Shaping a nanobody against zebrafish Protein canopy-1

The starting design was a 120-residue nanobody that sat against a loop-rich surface of Protein canopy-1 from Danio rerio. Every structure and binding effect described here was computed, and none was measured.

Target sequence: KKDEALYCSACMAIADEINYSISQTDPKKMIHVGGFRLKPDGSLTDKKVPLARSETYLTELLEEVCKSMSDYALYENPDTKEKSYKRFAPRDNDGGNFPDFKNFKFDGPESSSALKFACESIVEELEDDIISLFASDSDHVAKTLCSEVSDHCKSSVFQHSEL

Starting nanobody: ELQLVESGGGLVQAGGSLTVSCAASGDISSLNLMGWSRQAPGKERELVAEITRNGIIAYADTVKGRFTISRDNAKNTLYLQMNSLKPEDTAMYYCAAISLGPDGRKRLHWGQGTQVTVSG

In silico complex, binder last:
Amino acid sequence: KKDEALYCSACMAIADEINYSISQTDPKKMIHVGGFRLKPDGSLTDKKVPLARSETYLTELLEEVCKSMSDYALYENPDTKEKSYKRFAPRDNDGGNFPDFKNFKFDGPESSSALKFACESIVEELEDDIISLFASDSDHVAKTLCSEVSDHCKSSVFQHSEL
Amino acid sequence: ELQLVESGGGLVQAGGSLTVSCAASGDISSLNLMGWSRQAPGKERELVAEITRNGIIAYADTVKGRFTISRDNAKNTLYLQMNSLKPEDTAMYYCAAISLGPDGRKRLHWGQGTQVTVSG
């Protein structure tokens, strides 16, 4: 049986890592696409999209995204005792929320290699959907990808966006 | 196995400065995270500063603006420069690191600690 917490965590981590990588790009940087079409005057089409929304950028990002799972570890909520995989490494120089190492399980059988393998499985399954969602600049990619396009997460996981 | 050895602790007057060091037995440039925690008598250990493999730095609110974490990958050494020290900073200071082992497991490593005592 598939570990629901593991695969939900992996799916959400994929979306979160891609959103973060996009946020680190220059939103004004553009790239030409569609250069295989010729206009009637013999010139190529001059179509541009943001770099971070291009198929080339997103495909390259997906080739590397599962390496980021090394920044995640099994976390146990101290109140509910629910388990999930959370990022323990900060991303921002002004990160106000330090990781709470005492609730992370670094040295158990739940090693990070399981999360990486789940990540790779999800990318293989959903690569085209991931690229399509991010290229279209959807506001709710994690919910769409993880609880609508797939069933890795239950809809209740997305309380803020759930109605 | 990764070994972490702290040094540089000591007694310092309030308002003074001190730098503690953490020498690692191996290459630190690939470690997921390194950081400094402290434990005052009768209190839980608290993380005060951390630095990621990519150079992202975070500080606890209680030390922001006064403490600076840095590393020297060539010397495999992590530093914590502590300025404007207060008696509340008195604690055993521990170096921490998170590594990825050959079996794919993460490990949290701690040093033995170095004592910092701020008087006055």

Numbering runs sequentially along each chain and follows no antibody scheme. Binder L33 in CDR1, with I98 and L108 in CDR3, covered an aromatic patch formed by target F88, F101 and F106. CDR2 lay along target P90 to N93, while framework L47 and A60 met target F98, and framework E44 formed a salt bridge with target K102. Binder N32 and K106 both hydrogen-bonded to the backbone of target S70.

The first mutant, N32→L + I98→V + K106→F + R107→H, had a predicted effect that was probably negative. It could not be placed reliably on the target, so its contacts were unknown. Leucine and phenylalanine side chains cannot make the original hydrogen bonds to the target backbone, which may have contributed.

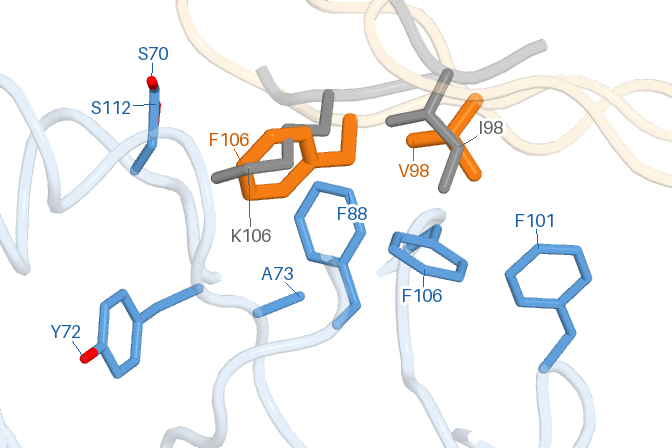
K106→F and I98→V are shown near target S70, F88, F101 and F106, with old side chains gray, new ones orange and target residues blue. These views use one predicted model apiece and draw its polar contacts as dashes; only those that persist from model to model count as bonds in the text.

For N32→Y + I57→H + L100→Q + K106→V, the predicted effect was about neutral. In CDR3, valine lost the lysine's hydrogen bonds and its contacts with target F88 and F106. Binder Y32 still bonded to target S70, and binder H57 added a backbone hydrogen bond with target D94, so gains may have offset losses.

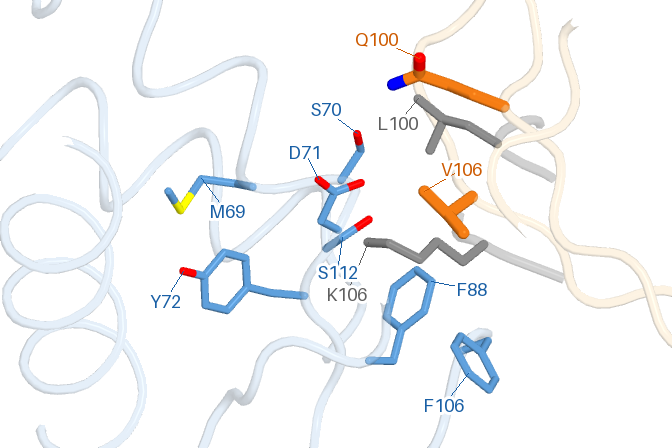
K106→V and L100→Q appear with target S70, Y72, F88 and S112.

T52→F + I56→F had a strongly negative predicted effect, leaving the start as the working design. These CDR2 residues had rested against target P90, R91 and D92, but the mutant gave no dependable binding arrangement. Two large rings may have been too much for the space beside that loop.

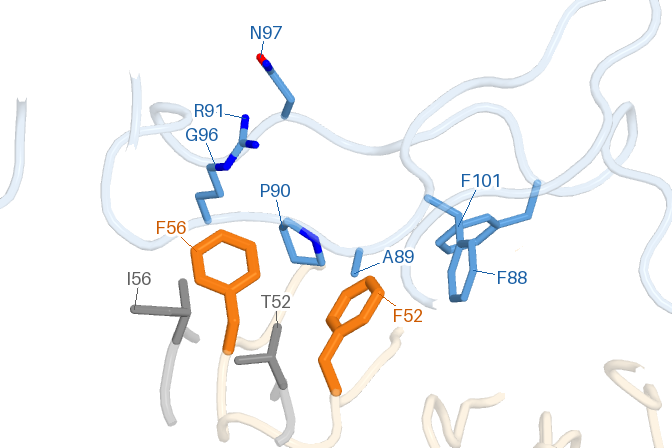
T52→F and I56→F are drawn beside target A89, P90 and R91.

With I57→R + K106→H, the predicted effect was strongly positive, and this became the working design. In CDR3, histidine kept a hydrogen bond to the backbone of target S70 and contact with target F88 and F106, while adding a backbone bond with target D107. Binder R57 lost the backbone bond to target N93 and only grazed it. A compact, polar ring plausibly suits a site offering both aromatic faces and backbone partners, though neither swap was tested alone.

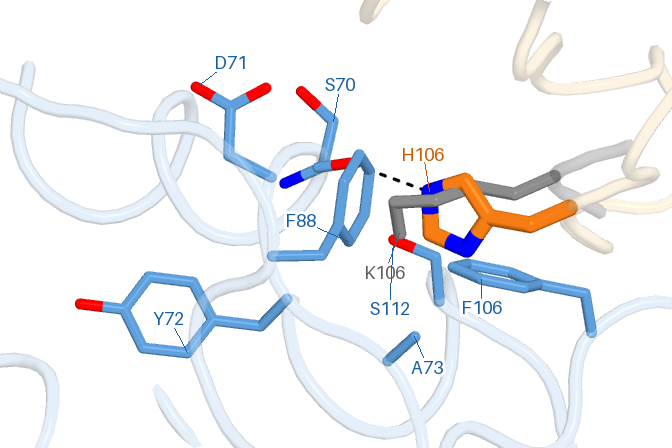
K106→H is shown among target S70, Y72, F88 and F106.

I28→T + N32→L + R53→N + I56→V gave a slightly positive predicted effect and was carried forward. In CDR2, the smaller valine reached target P90 as well as R91 and D92. Binder L32 gave up hydrogen bonds to target S70 and D71, binder N53 lost the arginine's salt bridge to target D71, and binder position 28 stayed off the interface. Those polar links were apparently dispensable here, but no single swap could be credited.

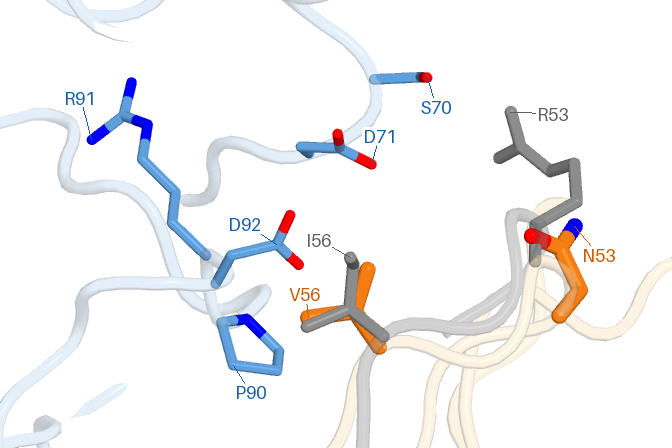
I56→V and R53→N appear with target S70, D71, P90, R91 and D92.

The predicted effect of S30→G + G101→L was negligible, and the swaps were not kept. Neither binder position, in CDR1 and CDR3 respectively, held a steady contact before or after. Elsewhere, binder R107 gained a salt bridge with target D107 while binder H106 lost its backbone bond to it, suggesting an even trade.

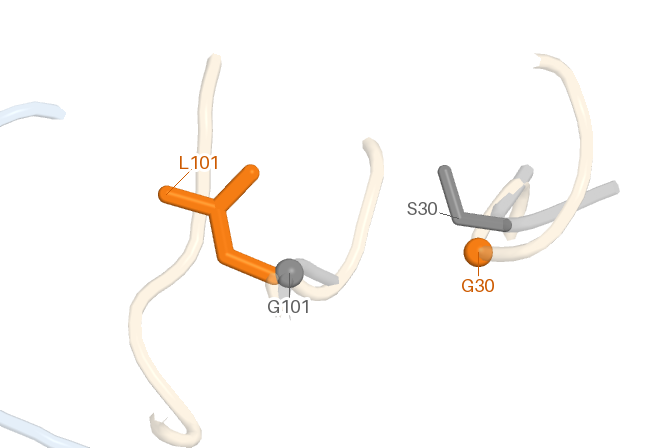
S30→G and G101→L are shown with no target residue near enough to draw.

V56→M + A96→W was negative in its predicted effect and was dropped. Methionine touched the same target residues as valine, while tryptophan at the base of CDR3 pressed against target F101, which alanine had only brushed. Binder L33 lost target F101 and binder A58 lost target P90, so the added bulk may have displaced neighbours.

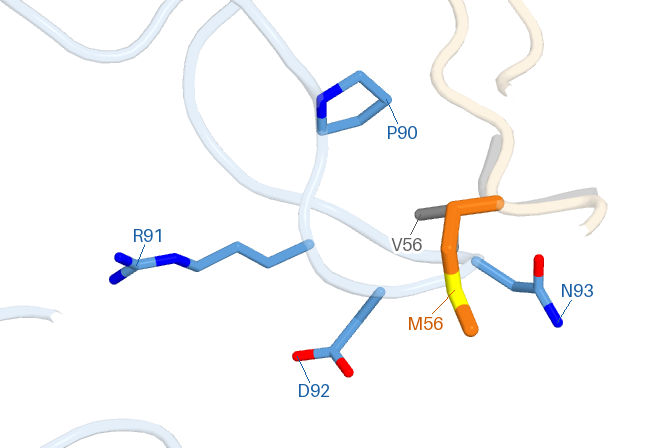
V56→M is drawn beside target P90, R91, D92 and N93.

A large negative predicted effect followed L33→I + A58→Y + G104→L + L108→Y, so the working design stood. Binder I33 added contact with target F88, and binder L104 with target S113. However, binder Y58 exchanged target P90 for G96, and binder Y108 lost a backbone bond to target D107. Binder E50 also left target P90. Larger side chains may have shifted the fit, though the blame could not be assigned to one.

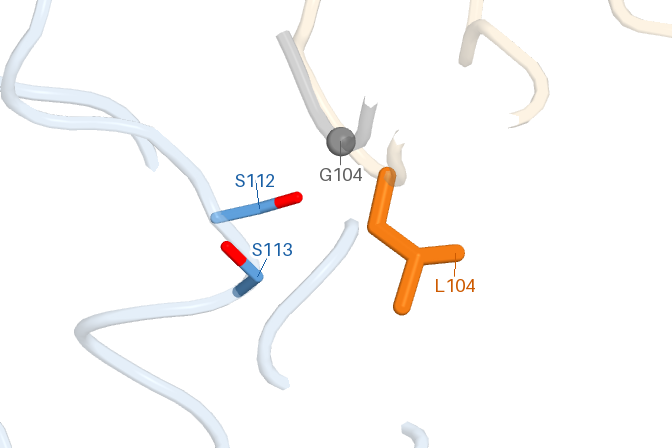
G104→L appears next to target S112 and S113.

For T28→I + L31→A + N53→S + I98→V, the predicted effect was essentially neutral, and none was retained. The first three binder positions had no lasting target contact. Valine in CDR3 still met target F88, F101 and F106, suggesting that this patch tolerates a slightly smaller branched, hydrophobic side chain.

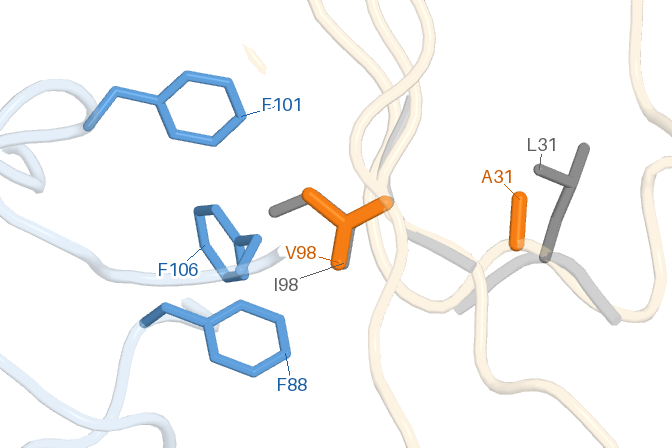
I98→V and L31→A are shown with target F88, F101 and F106.

S30→G + L31→I + N54→R + V56→I had little predicted effect and was set aside. Only binder position 56 steadily engaged the target, and isoleucine there met target P90, R91 and D92 just as valine had. The two similar side chains seemed interchangeable in this setting.

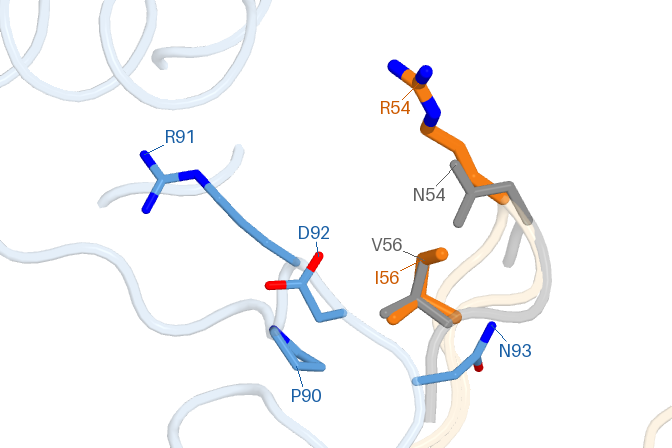
V56→I and N54→R are drawn with target P90, R91, D92 and N93.

The predicted effect of N54→R + S99→T was slightly positive, and both swaps entered the working design. This time the CDR2 arginine formed a salt bridge with target D71, while binder T99 made no steady contact. Charge pairing could explain the small gain, but it seemed to depend on context, since the same arginine had found no partner in the previous mutant.

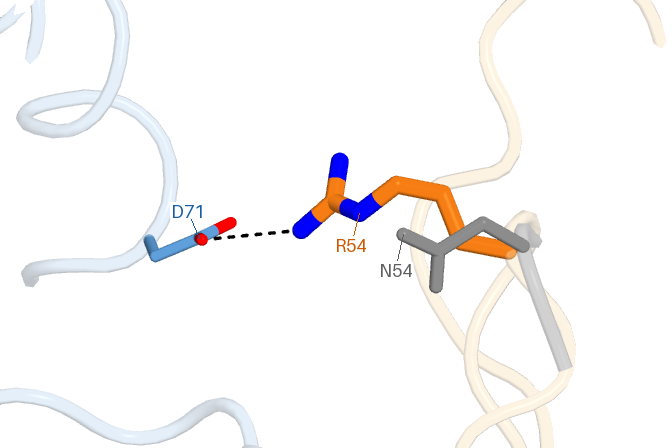
N54→R is shown beside target D71.

L32→I + A96→I produced a negative predicted effect and was not adopted. Binder I32 settled against target F88, and binder I96 touched target F101, as alanine by then did. Meanwhile, binder H106 and L108 both lost their backbone bonds to target D107. The branched side chains may have nudged CDR3 out of alignment.

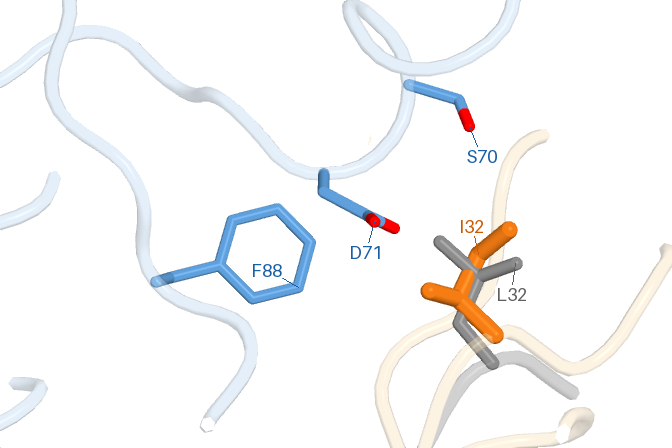
L32→I appears with target S70, D71 and F88.

With E50→I + T52→Y, the predicted effect was negative, and the pair was discarded. In CDR2, isoleucine added target P99, while tyrosine reached target A89 and hydrogen-bonded to target D71. Yet binder L33, V56 and A58 lost target A89, D92 and P90, respectively. As with the earlier phenylalanine, a ring at binder position 52 may have crowded its neighbours.

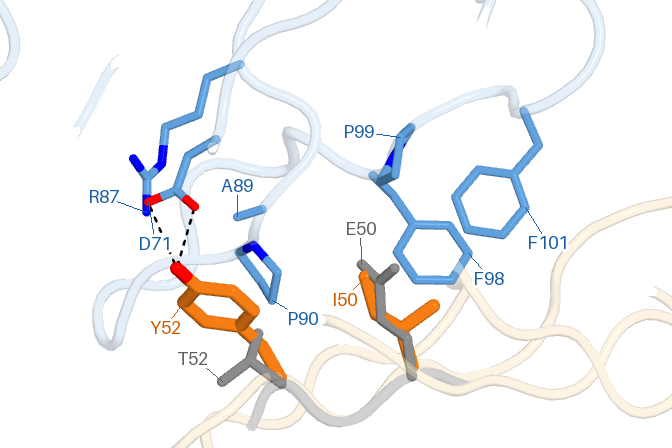
E50→I and T52→Y are drawn among target D71, A89, P90, F98 and P99.

E50→V + L108→Y was roughly neutral in predicted effect, leaving the working design unchanged. Valine kept target P90 and traded target F98 for F101, while tyrosine preserved the leucine's contacts with target F101, F106 and D107. Binder E44 lost its salt bridge as CDR3 gained contacts with target S111 and S112. This suggested that binder position 50 needed no charge, and that binder Y108 was unlikely to explain the earlier large loss by itself.

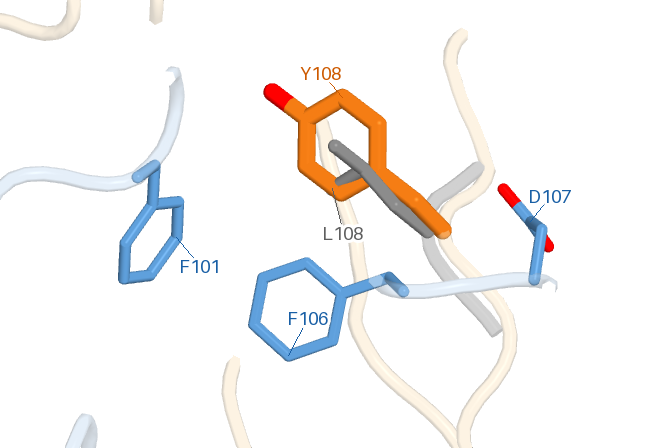
L108→Y is shown with target F101, F106 and D107.

The best design overall carried I28→T + N32→L + R53→N + N54→R + I56→V + I57→R + S99→T + K106→H. Relative to the start, the combined predicted effect was strongly positive, and the interface was modelled with confidence.

Final nanobody: ELQLVESGGGLVQAGGSLTVSCAASGDTSSLLLMGWSRQAPGKERELVAEITNRGVRAYADTVKGRFTISRDNAKNTLYLQMNSLKPEDTAMYYCAAITLGPDGRHRLHWGQGTQVTVSG

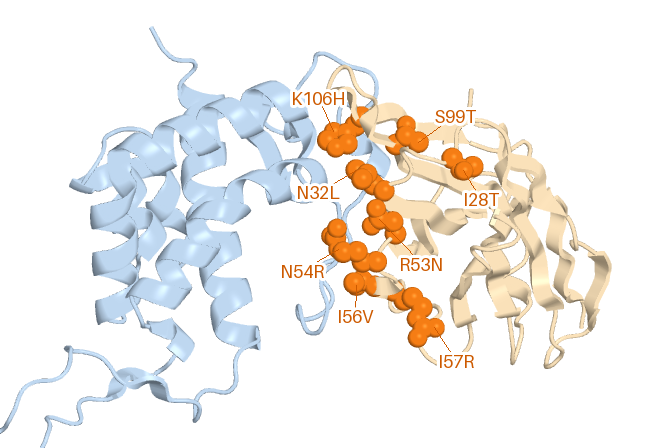
The whole final complex is shown with the target pale blue, the binder pale orange and side chains that differ from the start as orange spheres.

For this target, the predictions favor hydrophobic cover over target F88, F98, F101 and F106, supplied by binder L33, L47, I98 and L108, with valine tolerated at 98 and tyrosine tolerated at 108 in one setting. They favor histidine at binder 106, which arrived together with R57, and a CDR3 backbone that hydrogen-bonds to target D107. Along target P90 to D92, they favor modest binder side chains: threonine at 52, valine or isoleucine at 56 and alanine at 58. An arginine at binder 54 may add a little when it reaches target D71.

The main thing to avoid appears to be extra bulk at binder 52, 58 and 96, or a long or aromatic side chain at 56. Those swaps always came with others, but every mutant carrying one had a negative predicted effect, even when the new side chain gained contacts of its own.